# Antibody variants against a colicin/pyocin immunity protein

The target was a colicin immunity protein / pyocin immunity protein from Actinomycetes, possibly a single domain of it.

Target sequence (residues cited without a prefix): MSERERLIEIVQRLMDGDYSSEEEVDSLVAEFQGGVLDPAATELIFWSTDHFDHEPTAAEVVDRALSYSPIEL

Starting antibody Fv (H: for heavy and L: for light, each chain numbered sequentially): VH: EVQLVESGGGLVKPGGSLRLSCAASGFDFERSIMNWVRQAPGKGLEWVGRIRSKTFNYPTDYAAPVKGRFTISRDDSKNTLYLQMNSLKSEDTAVYYCTTIRRPLPTFILLDYWGQGTLVTVSS VL: QSVLTQPPSVSGAPGQRVTISCTGSSSNIGAGYNVYWYQQLPGTAPKLIIYGKNKRPSGVPDRFSASKSGPSASLAITGLQAEDEADYYCQSYDGSLNHRMVFGTGTKVTVL

Backbone model:
Amino acid sequence: MSERERLIEIVQRLMDGDYSSEEEVDSLVAEFQGGVLDPAATELIFWSTDHFDHEPTAAEVVDRALSYSPIEL
Amino acid sequence: EVQLVESGGGLVKPGGSLRLSCAASGFDFERSIMNWVRQAPGKGLEWVGRIRSKTFNYPTDYAAPVKGRFTISRDDSKNTLYLQMNSLKSEDTAVYYCTTIRRPLPTFILLDYWGQGTLVTVSS
Amino acid sequence: QSVLTQPPSVSGAPGQRVTISCTGSSSNIGAGYNVYWYQQLPGTAPKLIIYGKNKRPSGVPDRFSASKSGPSASLAITGLQAEDEADYYCQSYDGSLNHRMVFGTGTKVTVL
């Protein structure tokens, strides 16, 4: 499974509410954040209406997070 | 408590106009994408159009049957969504609903809210 | 034209299980967009009964459940009761239609 595919699975679980505790959410969030350069990547999931003009898929969230450029003006 | 209340429906002749309102409360309306959905008597749900949030400078999109005749607007200071319907046709007869998508905190997901609807009847 | 296809009707006796299919495509359900299920009792607004993968809002009994696989989704009602007689709609979003809401054709559930 590619890194991208793993990140999509994590985000899909978060978006589906497929977890049973805050500890599980924190673990999924930490793994997602650790796999991408965007320091605010979790906002793409939980404040998506600030970042997307539509309801995103997990793949769209991951691709947005992976496309982050730290040298962007 | 989230509430969406539609109003402004009524009986109108073909070619006429109506303006619908949707009063919203209990959520962050300014950051929400708002939709109009209609249902003709005895028929299924049909998306009419949407208006996006202030963050994106309020873009609108419309279903083909209403494009050019209907206009969606919003007033974030009044938490109110509007649907201006012009050049009404008999096929526009329907109950009109406003609806939104909202994502609360991660431990509680509540995605959609719907109003009770307002009836528009276009009849000669 | 509808983007998501449902059977027009299903029926069952009290206590039985019924299922409602929702067939989409690679641009909507198959692309990973969420699937929502609504119950509409006669003369009322649609009420959300399923969101996420198989989550129920507060007050929705656990005899309602849902699944999805590829471009398709399914709602199941077990222990069918007279008050379940209603129209049911699936709803998703479609990337090829500028990510707009798309609805299923609707299914009337009849309790015999």

All structures and binding effects described here were computed, and none was measured.

## The Asp50–Thr57 stretch

The first variant, L:Tyr33→Trp + L:Tyr93→Leu, was predicted to impair binding relative to the start, which remained the working design. L:Tyr33 in CDR-L1 had rested against Thr57, and L:Tyr93 in CDR-L3 against Glu55. The variant could not be placed reliably, leaving it unclear whether the larger ring or the loss of an aromatic side chain mattered more.

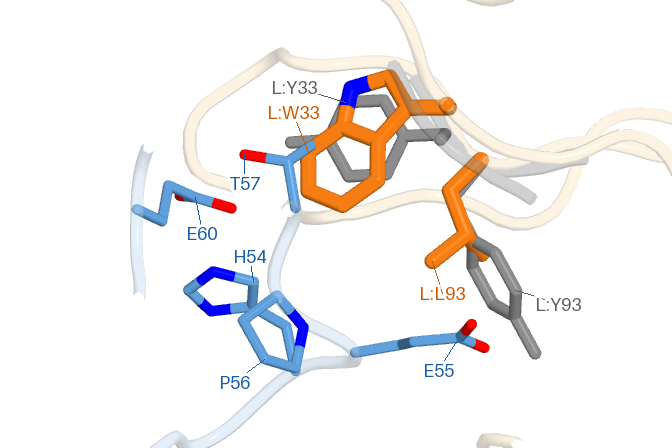
L:Tyr33→Trp + L:Tyr93→Leu laid onto the earlier pose near Glu55 and Thr57, with old side chains gray, new ones orange and target residues blue. Here and below, any dashes link polar atoms that lie close in one sampled model; the description keeps to bonds found in a majority of the models.

H:Thr55→Asn + L:Ala31→Val left predicted affinity essentially unchanged and was not kept. In CDR-H2, asparagine exchanged threonine's packing on Asp50 for a hydrogen bond to its backbone. Valine, like alanine, only grazed Thr57. L:Asn34 lost its hydrogen bond to Glu55, so gains and losses may have cancelled.

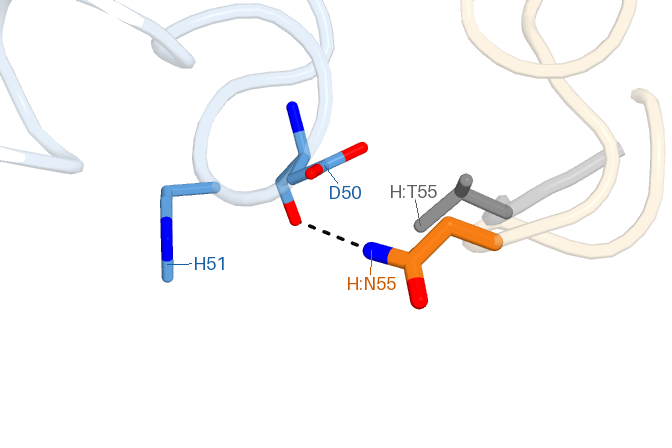
H:Thr55→Asn beside Asp50 and His51.

L:Gly32→Lys + L:Tyr33→Met was predicted to destabilize the complex severely and was discarded. The glycine had lightly touched Gln12 and Thr57, and no dependable binding arrangement emerged for the variant. A long side chain in place of glycine may have distorted CDR-L1, although the ring against Thr57 was removed too.

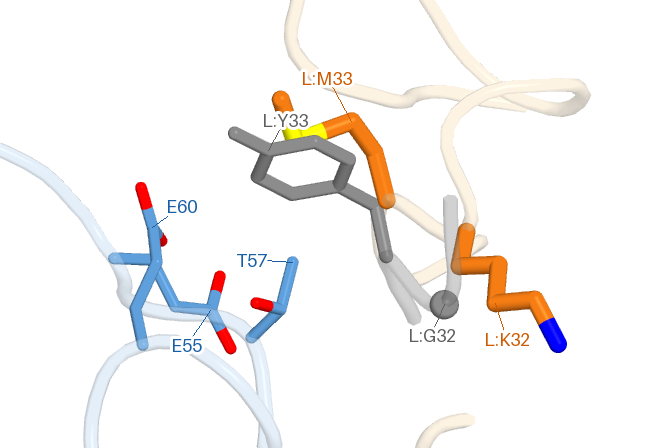
L:Gly32→Lys + L:Tyr33→Met near Glu55, Thr57 and Glu60.

## The Leu14–Tyr19 patch and the heavy-chain loops

L:Lys55→Tyr was predicted to improve binding and became the working design. In CDR-L2, lysine had contacted only Gly17, through packing and a bond to its backbone. Tyrosine lay across Met15, Asp16 and Gly17 and hydrogen-bonded to Tyr19 and the Leu14 backbone. A broad ring with a polar tip apparently suited this junction of helix and loop. Nearby, L:Lys53 gained a backbone bond with Asp16 and a salt bridge with Asp18, while the heavy chain gave up contacts at Thr49 and Asp50.

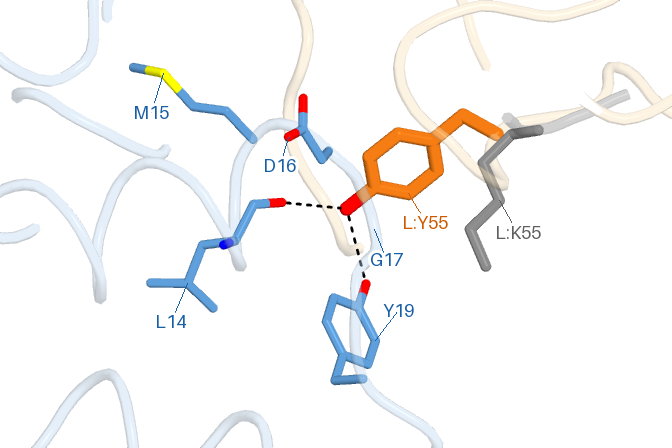
L:Lys55→Tyr among Leu14, Met15, Asp16, Gly17 and Tyr19.

H:Leu105→Gly + L:Tyr55→Lys came out behind in the prediction and was dropped. In CDR-H3, leucine had merely brushed Phe46, and glycine brushed Phe46 and Trp47. The restored lysine bonded only to the Gly17 backbone, and L:Asn54 lost a backbone bond with Asp16. Removing the tyrosine was the likelier cause, given its effect alone.

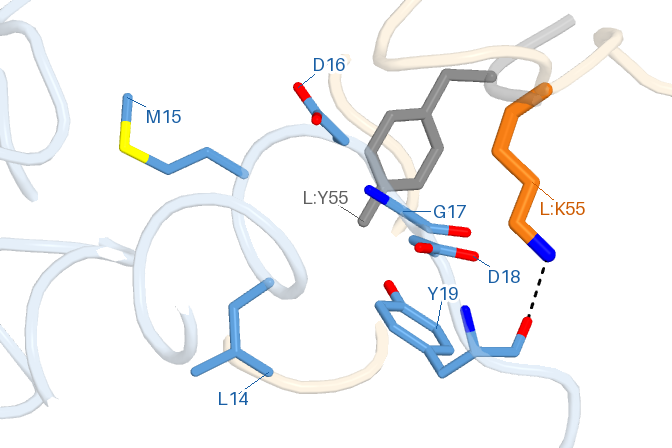
L:Tyr55→Lys beside the Leu14–Tyr19 segment.

L:Lys53→Ser + L:Tyr55→Lys was expected to reduce affinity sharply, so the working design stood. Serine made no lasting contact where L:Lys53 had engaged Asp16 and Asp18, and the lysine at L:55 reached only Asp16. L:Tyr33 gained a hydrogen bond to Glu60, but losing both the ring and a positive charge from this acidic patch probably outweighed it.

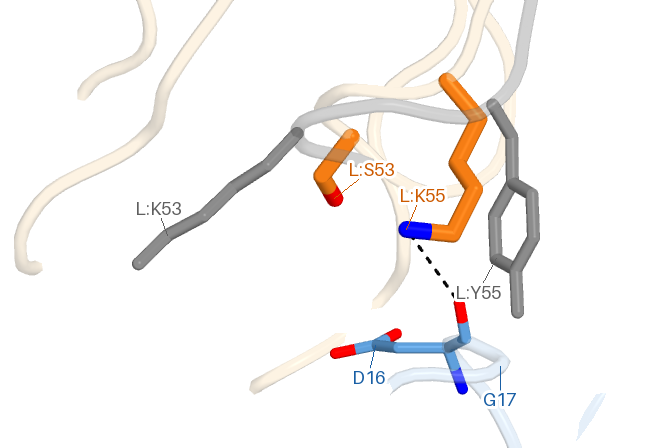
L:Lys53→Ser + L:Tyr55→Lys near Asp16 and Gly17, with the old binder laid onto the new pose.

H:Phe56→Met + H:Pro106→Tyr was predicted to impair binding and was set aside. Phenylalanine in CDR-H2 had packed against Phe52 and Asp53, whereas methionine reached only Asp53. Tyrosine in CDR-H3 kept proline's contact with Phe46 but lost the backbone hydrogen bond to Tyr19. Either loss could have been responsible.

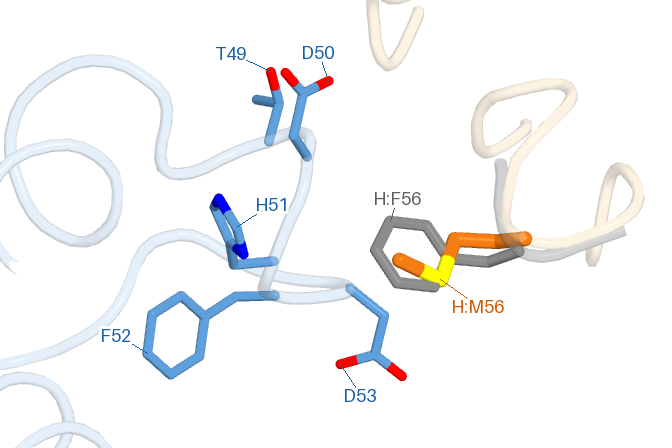
H:Phe56→Met near Phe52 and Asp53.

L:Gly52→Asp + L:Tyr55→Leu fell far behind in the prediction and was rejected. Where glycine had scarcely met Asp16, aspartate pressed a second negative charge against it. Leucine, with no hydroxyl, lost tyrosine's hydrogen bonds and only skimmed the patch. L:Lys53 also lost its backbone bond to Asp16 and its salt bridge to Asp18. Repulsion and poorer coverage plausibly acted together.

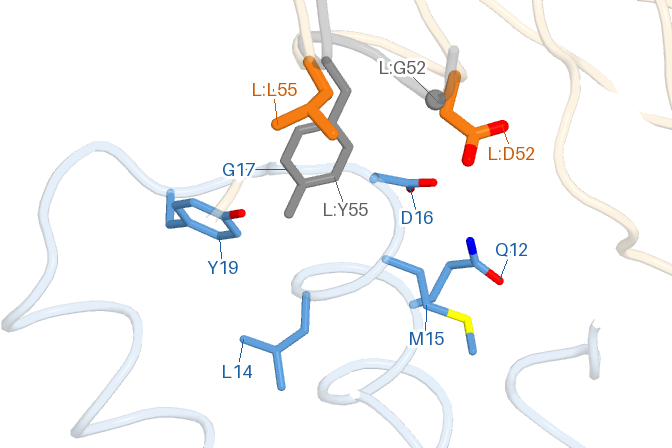
L:Gly52→Asp + L:Tyr55→Leu near Asp16, Gly17 and Tyr19.

## The light chain near His54 and Thr57

L:His99→Ser was predicted to destabilize the complex greatly and was not retained. This CDR-L3 histidine had packed against His54. The variant had no trustworthy placement, but the single mutation suggested that serine was too small to stand in for the ring.

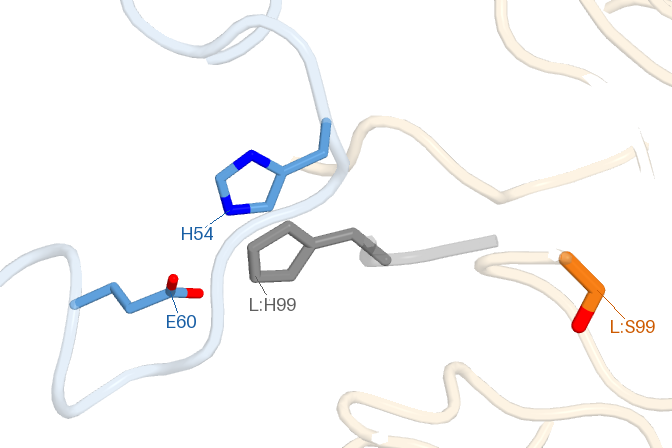
L:His99→Ser laid onto the earlier pose near His54 and Glu60.

For L:Ala31→Pro, the prediction was a large reduction in affinity, and alanine stayed. It had only grazed Thr57, and the variant's position on the target was uncertain, so contacts did not explain the result. Since valine had been tolerated in an earlier pair, proline's constrained backbone may have disturbed CDR-L1.

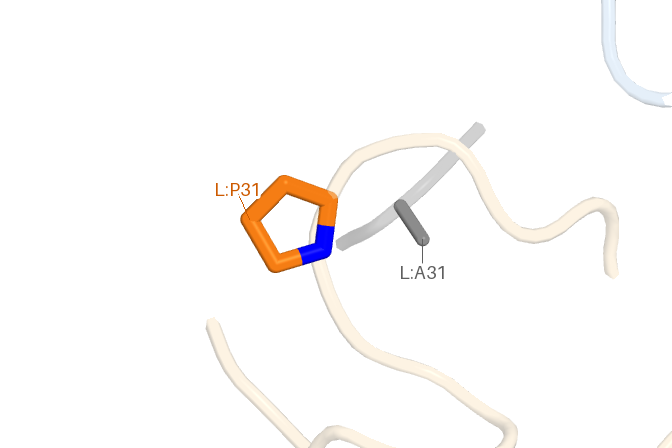
L:Ala31→Pro, with no target residue close enough to be drawn.

## CDR-H3 and the neighbouring loops

H:Pro104→Ile + H:Leu105→Gly came out ahead in the prediction, and both mutations entered the working design. Proline had lightly touched Met15 and Ser48, and leucine Phe46. Both replacements lightly touched Phe46 and Trp47. H:Arg102 gained a salt bridge with Asp50, while L:Tyr36 stopped packing on Glu55. The direct contacts explained little, though a more flexible CDR-H3 may have settled better against the target.

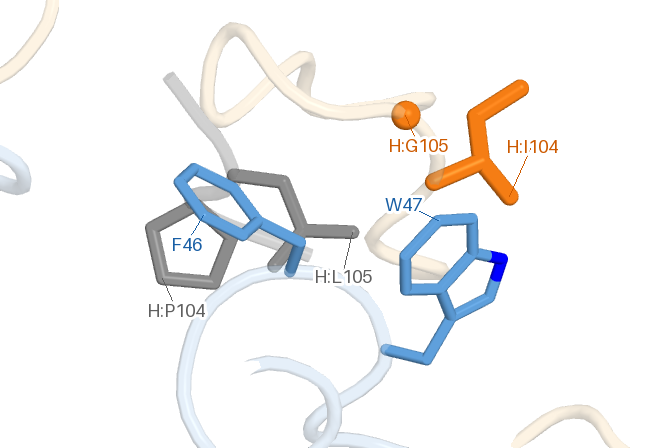
H:Pro104→Ile + H:Leu105→Gly near Phe46 and Trp47, with the old binder laid onto the new pose.

H:Gly105→Tyr + L:Tyr33→Lys was predicted to impair binding badly and was abandoned. The new tyrosine packed against Phe46, but lysine made only glancing contact with His54, Glu55 and Thr57. Although CDR-H1 gained contacts at Trp47 and Thr49, salt bridges were lost from H:Arg52 to Asp53, H:Arg102 to Asp50 and H:Arg103 to Glu55. Added bulk may have displaced CDR-H3, but the mutations were not tested separately.

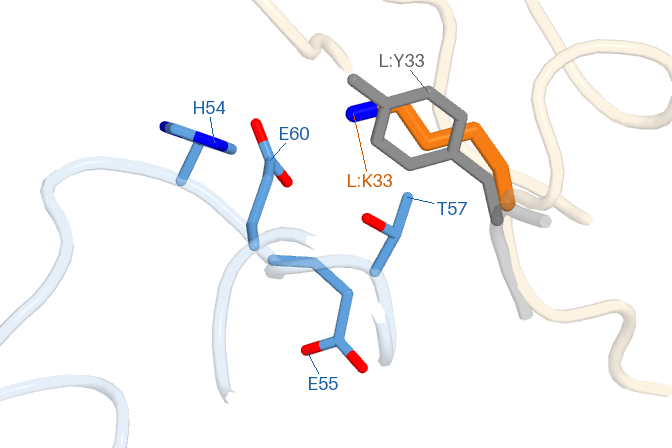
L:Tyr33→Lys near His54, Glu55 and Thr57.

H:Arg102→Gln + L:Asn34→Gln was expected to enhance affinity, and the pair was carried forward. H:Gln102 packed against Thr49 in place of arginine's salt bridge with Asp50. In CDR-L1, asparagine had bonded to Glu55, whereas the longer glutamine reached Asp16 and the Met15 backbone. H:Phe108 also gained packing on Leu14, while H:Phe56 lost contact with His51. A closer fit around Leu14–Asp16 may have outweighed the lost charge pair.

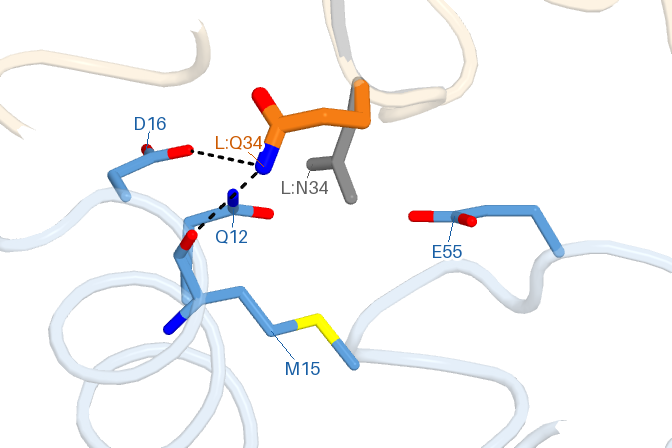
L:Asn34→Gln near Met15, Asp16 and Glu55.

H:Phe56→Met + H:Gly105→Val was predicted to destabilize the complex markedly and was not adopted. Methionine only skimmed Thr49, Asp50 and Phe52. Glycine had by then formed a backbone hydrogen bond with Phe46, but valine held no stable contact. H:Ile104 left Trp47, and H:Arg103 traded its Glu55 salt bridge for a bond to the Phe46 backbone. Branching at H:105 may have reshaped the loop, compounding the loss of the ring.

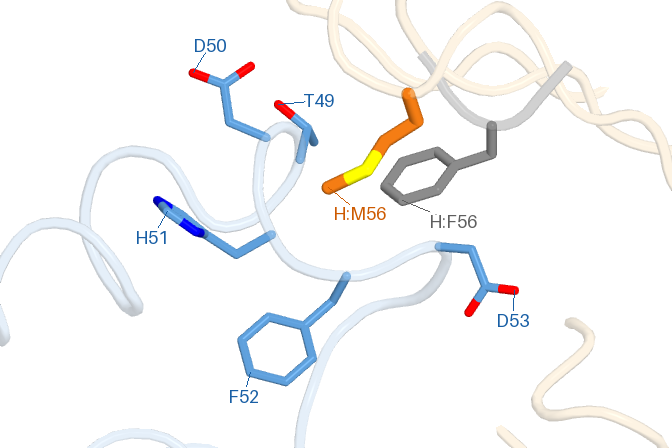
H:Phe56→Met beside Thr49, Asp50 and Phe52.

H:Arg31→His + L:Gln34→Asn came out far behind in the prediction, leaving the working design unchanged. In CDR-H1, the shorter, largely neutral histidine lost the salt bridge with Asp50 and just grazed Thr49. Asparagine returned to Glu55, giving up the bonds to Met15 and Asp16. Both losses probably contributed.

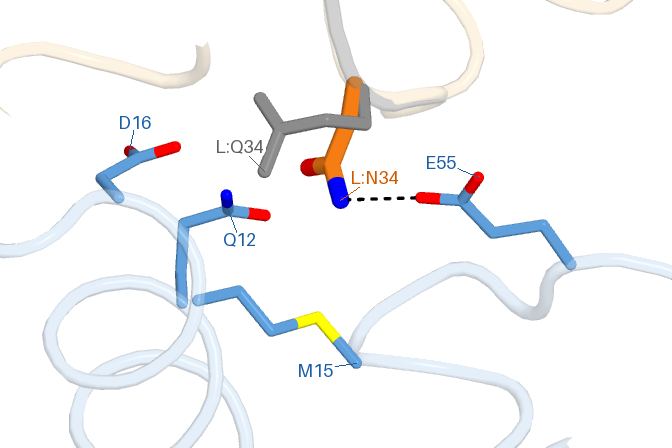
L:Gln34→Asn near Met15, Asp16 and Glu55.

H:Gly105→Pro was expected to reduce affinity steeply, and glycine was kept. Proline packed against Phe46 and Trp47 but lost the backbone hydrogen bond with Phe46, consistent with its rigid ring and lack of an amide hydrogen. H:Ile104 left Trp47, and L:Lys53 and L:Asn54 lost their backbone bonds with Asp16. Backbone geometry therefore seemed to matter more here than side-chain packing.

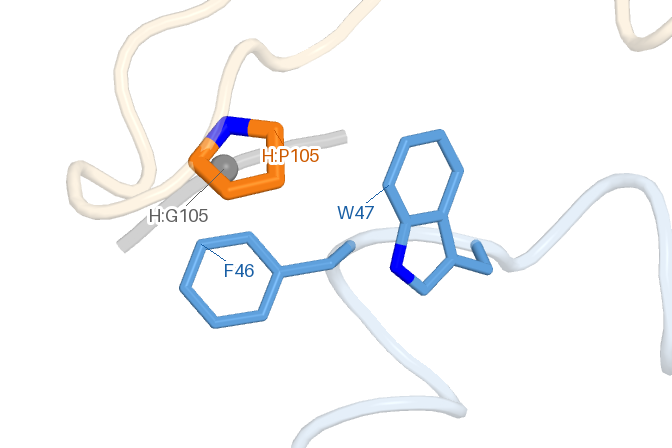
H:Gly105→Pro near Phe46 and Trp47, with the old binder laid onto the new pose.

## The assembled interface

The best design combined H:Arg102→Gln + H:Pro104→Ile + H:Leu105→Gly + L:Asn34→Gln + L:Lys55→Tyr. It came out far ahead of the start in the prediction, with a confidently modelled interface.

Final sequence: VH: EVQLVESGGGLVKPGGSLRLSCAASGFDFERSIMNWVRQAPGKGLEWVGRIRSKTFNYPTDYAAPVKGRFTISRDDSKNTLYLQMNSLKSEDTAVYYCTTIQRIGPTFILLDYWGQGTLVTVSS VL: QSVLTQPPSVSGAPGQRVTISCTGSSSNIGAGYQVYWYQQLPGTAPKLIIYGKNYRPSGVPDRFSASKSGPSASLAITGLQAEDEADYYCQSYDGSLNHRMVFGTGTKVTVL

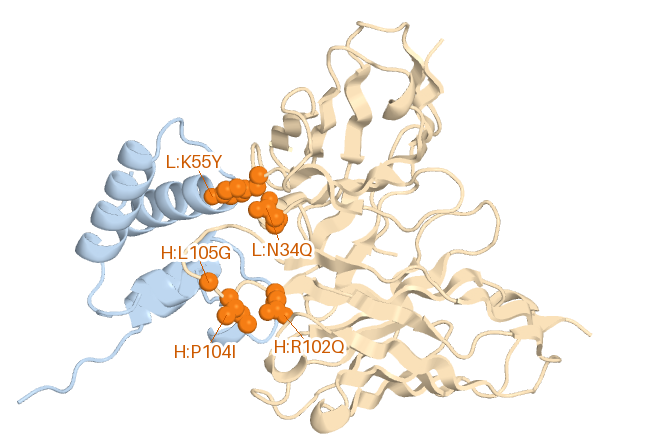
The final complex, with the target pale blue, the binder pale orange and side chains that differ from the start as orange spheres.

At Leu14–Tyr19, the predictions favored tyrosine at L:55, supported by glutamine at L:34 and by L:Lys53 and L:Lys68 opposite Asp18 and Asp16. Around Phe46–Thr49, they favored glycine at H:105 and backbone hydrogen bonding, with packing from H:Gln102, H:Ile104 and H:Phe108. Along Asp50–Thr57, they favored arginines at H:31, H:52 and H:103 facing the acidic residues, histidine at L:99, and aromatic rings at H:56, L:33 and L:93, although those three rings were only replaced alongside other mutations.

The predictions argued against proline at H:105 or L:31 and serine at L:99. Less directly, they disfavored bulky side chains at H:105 or L:32 and a negative charge next to Asp16.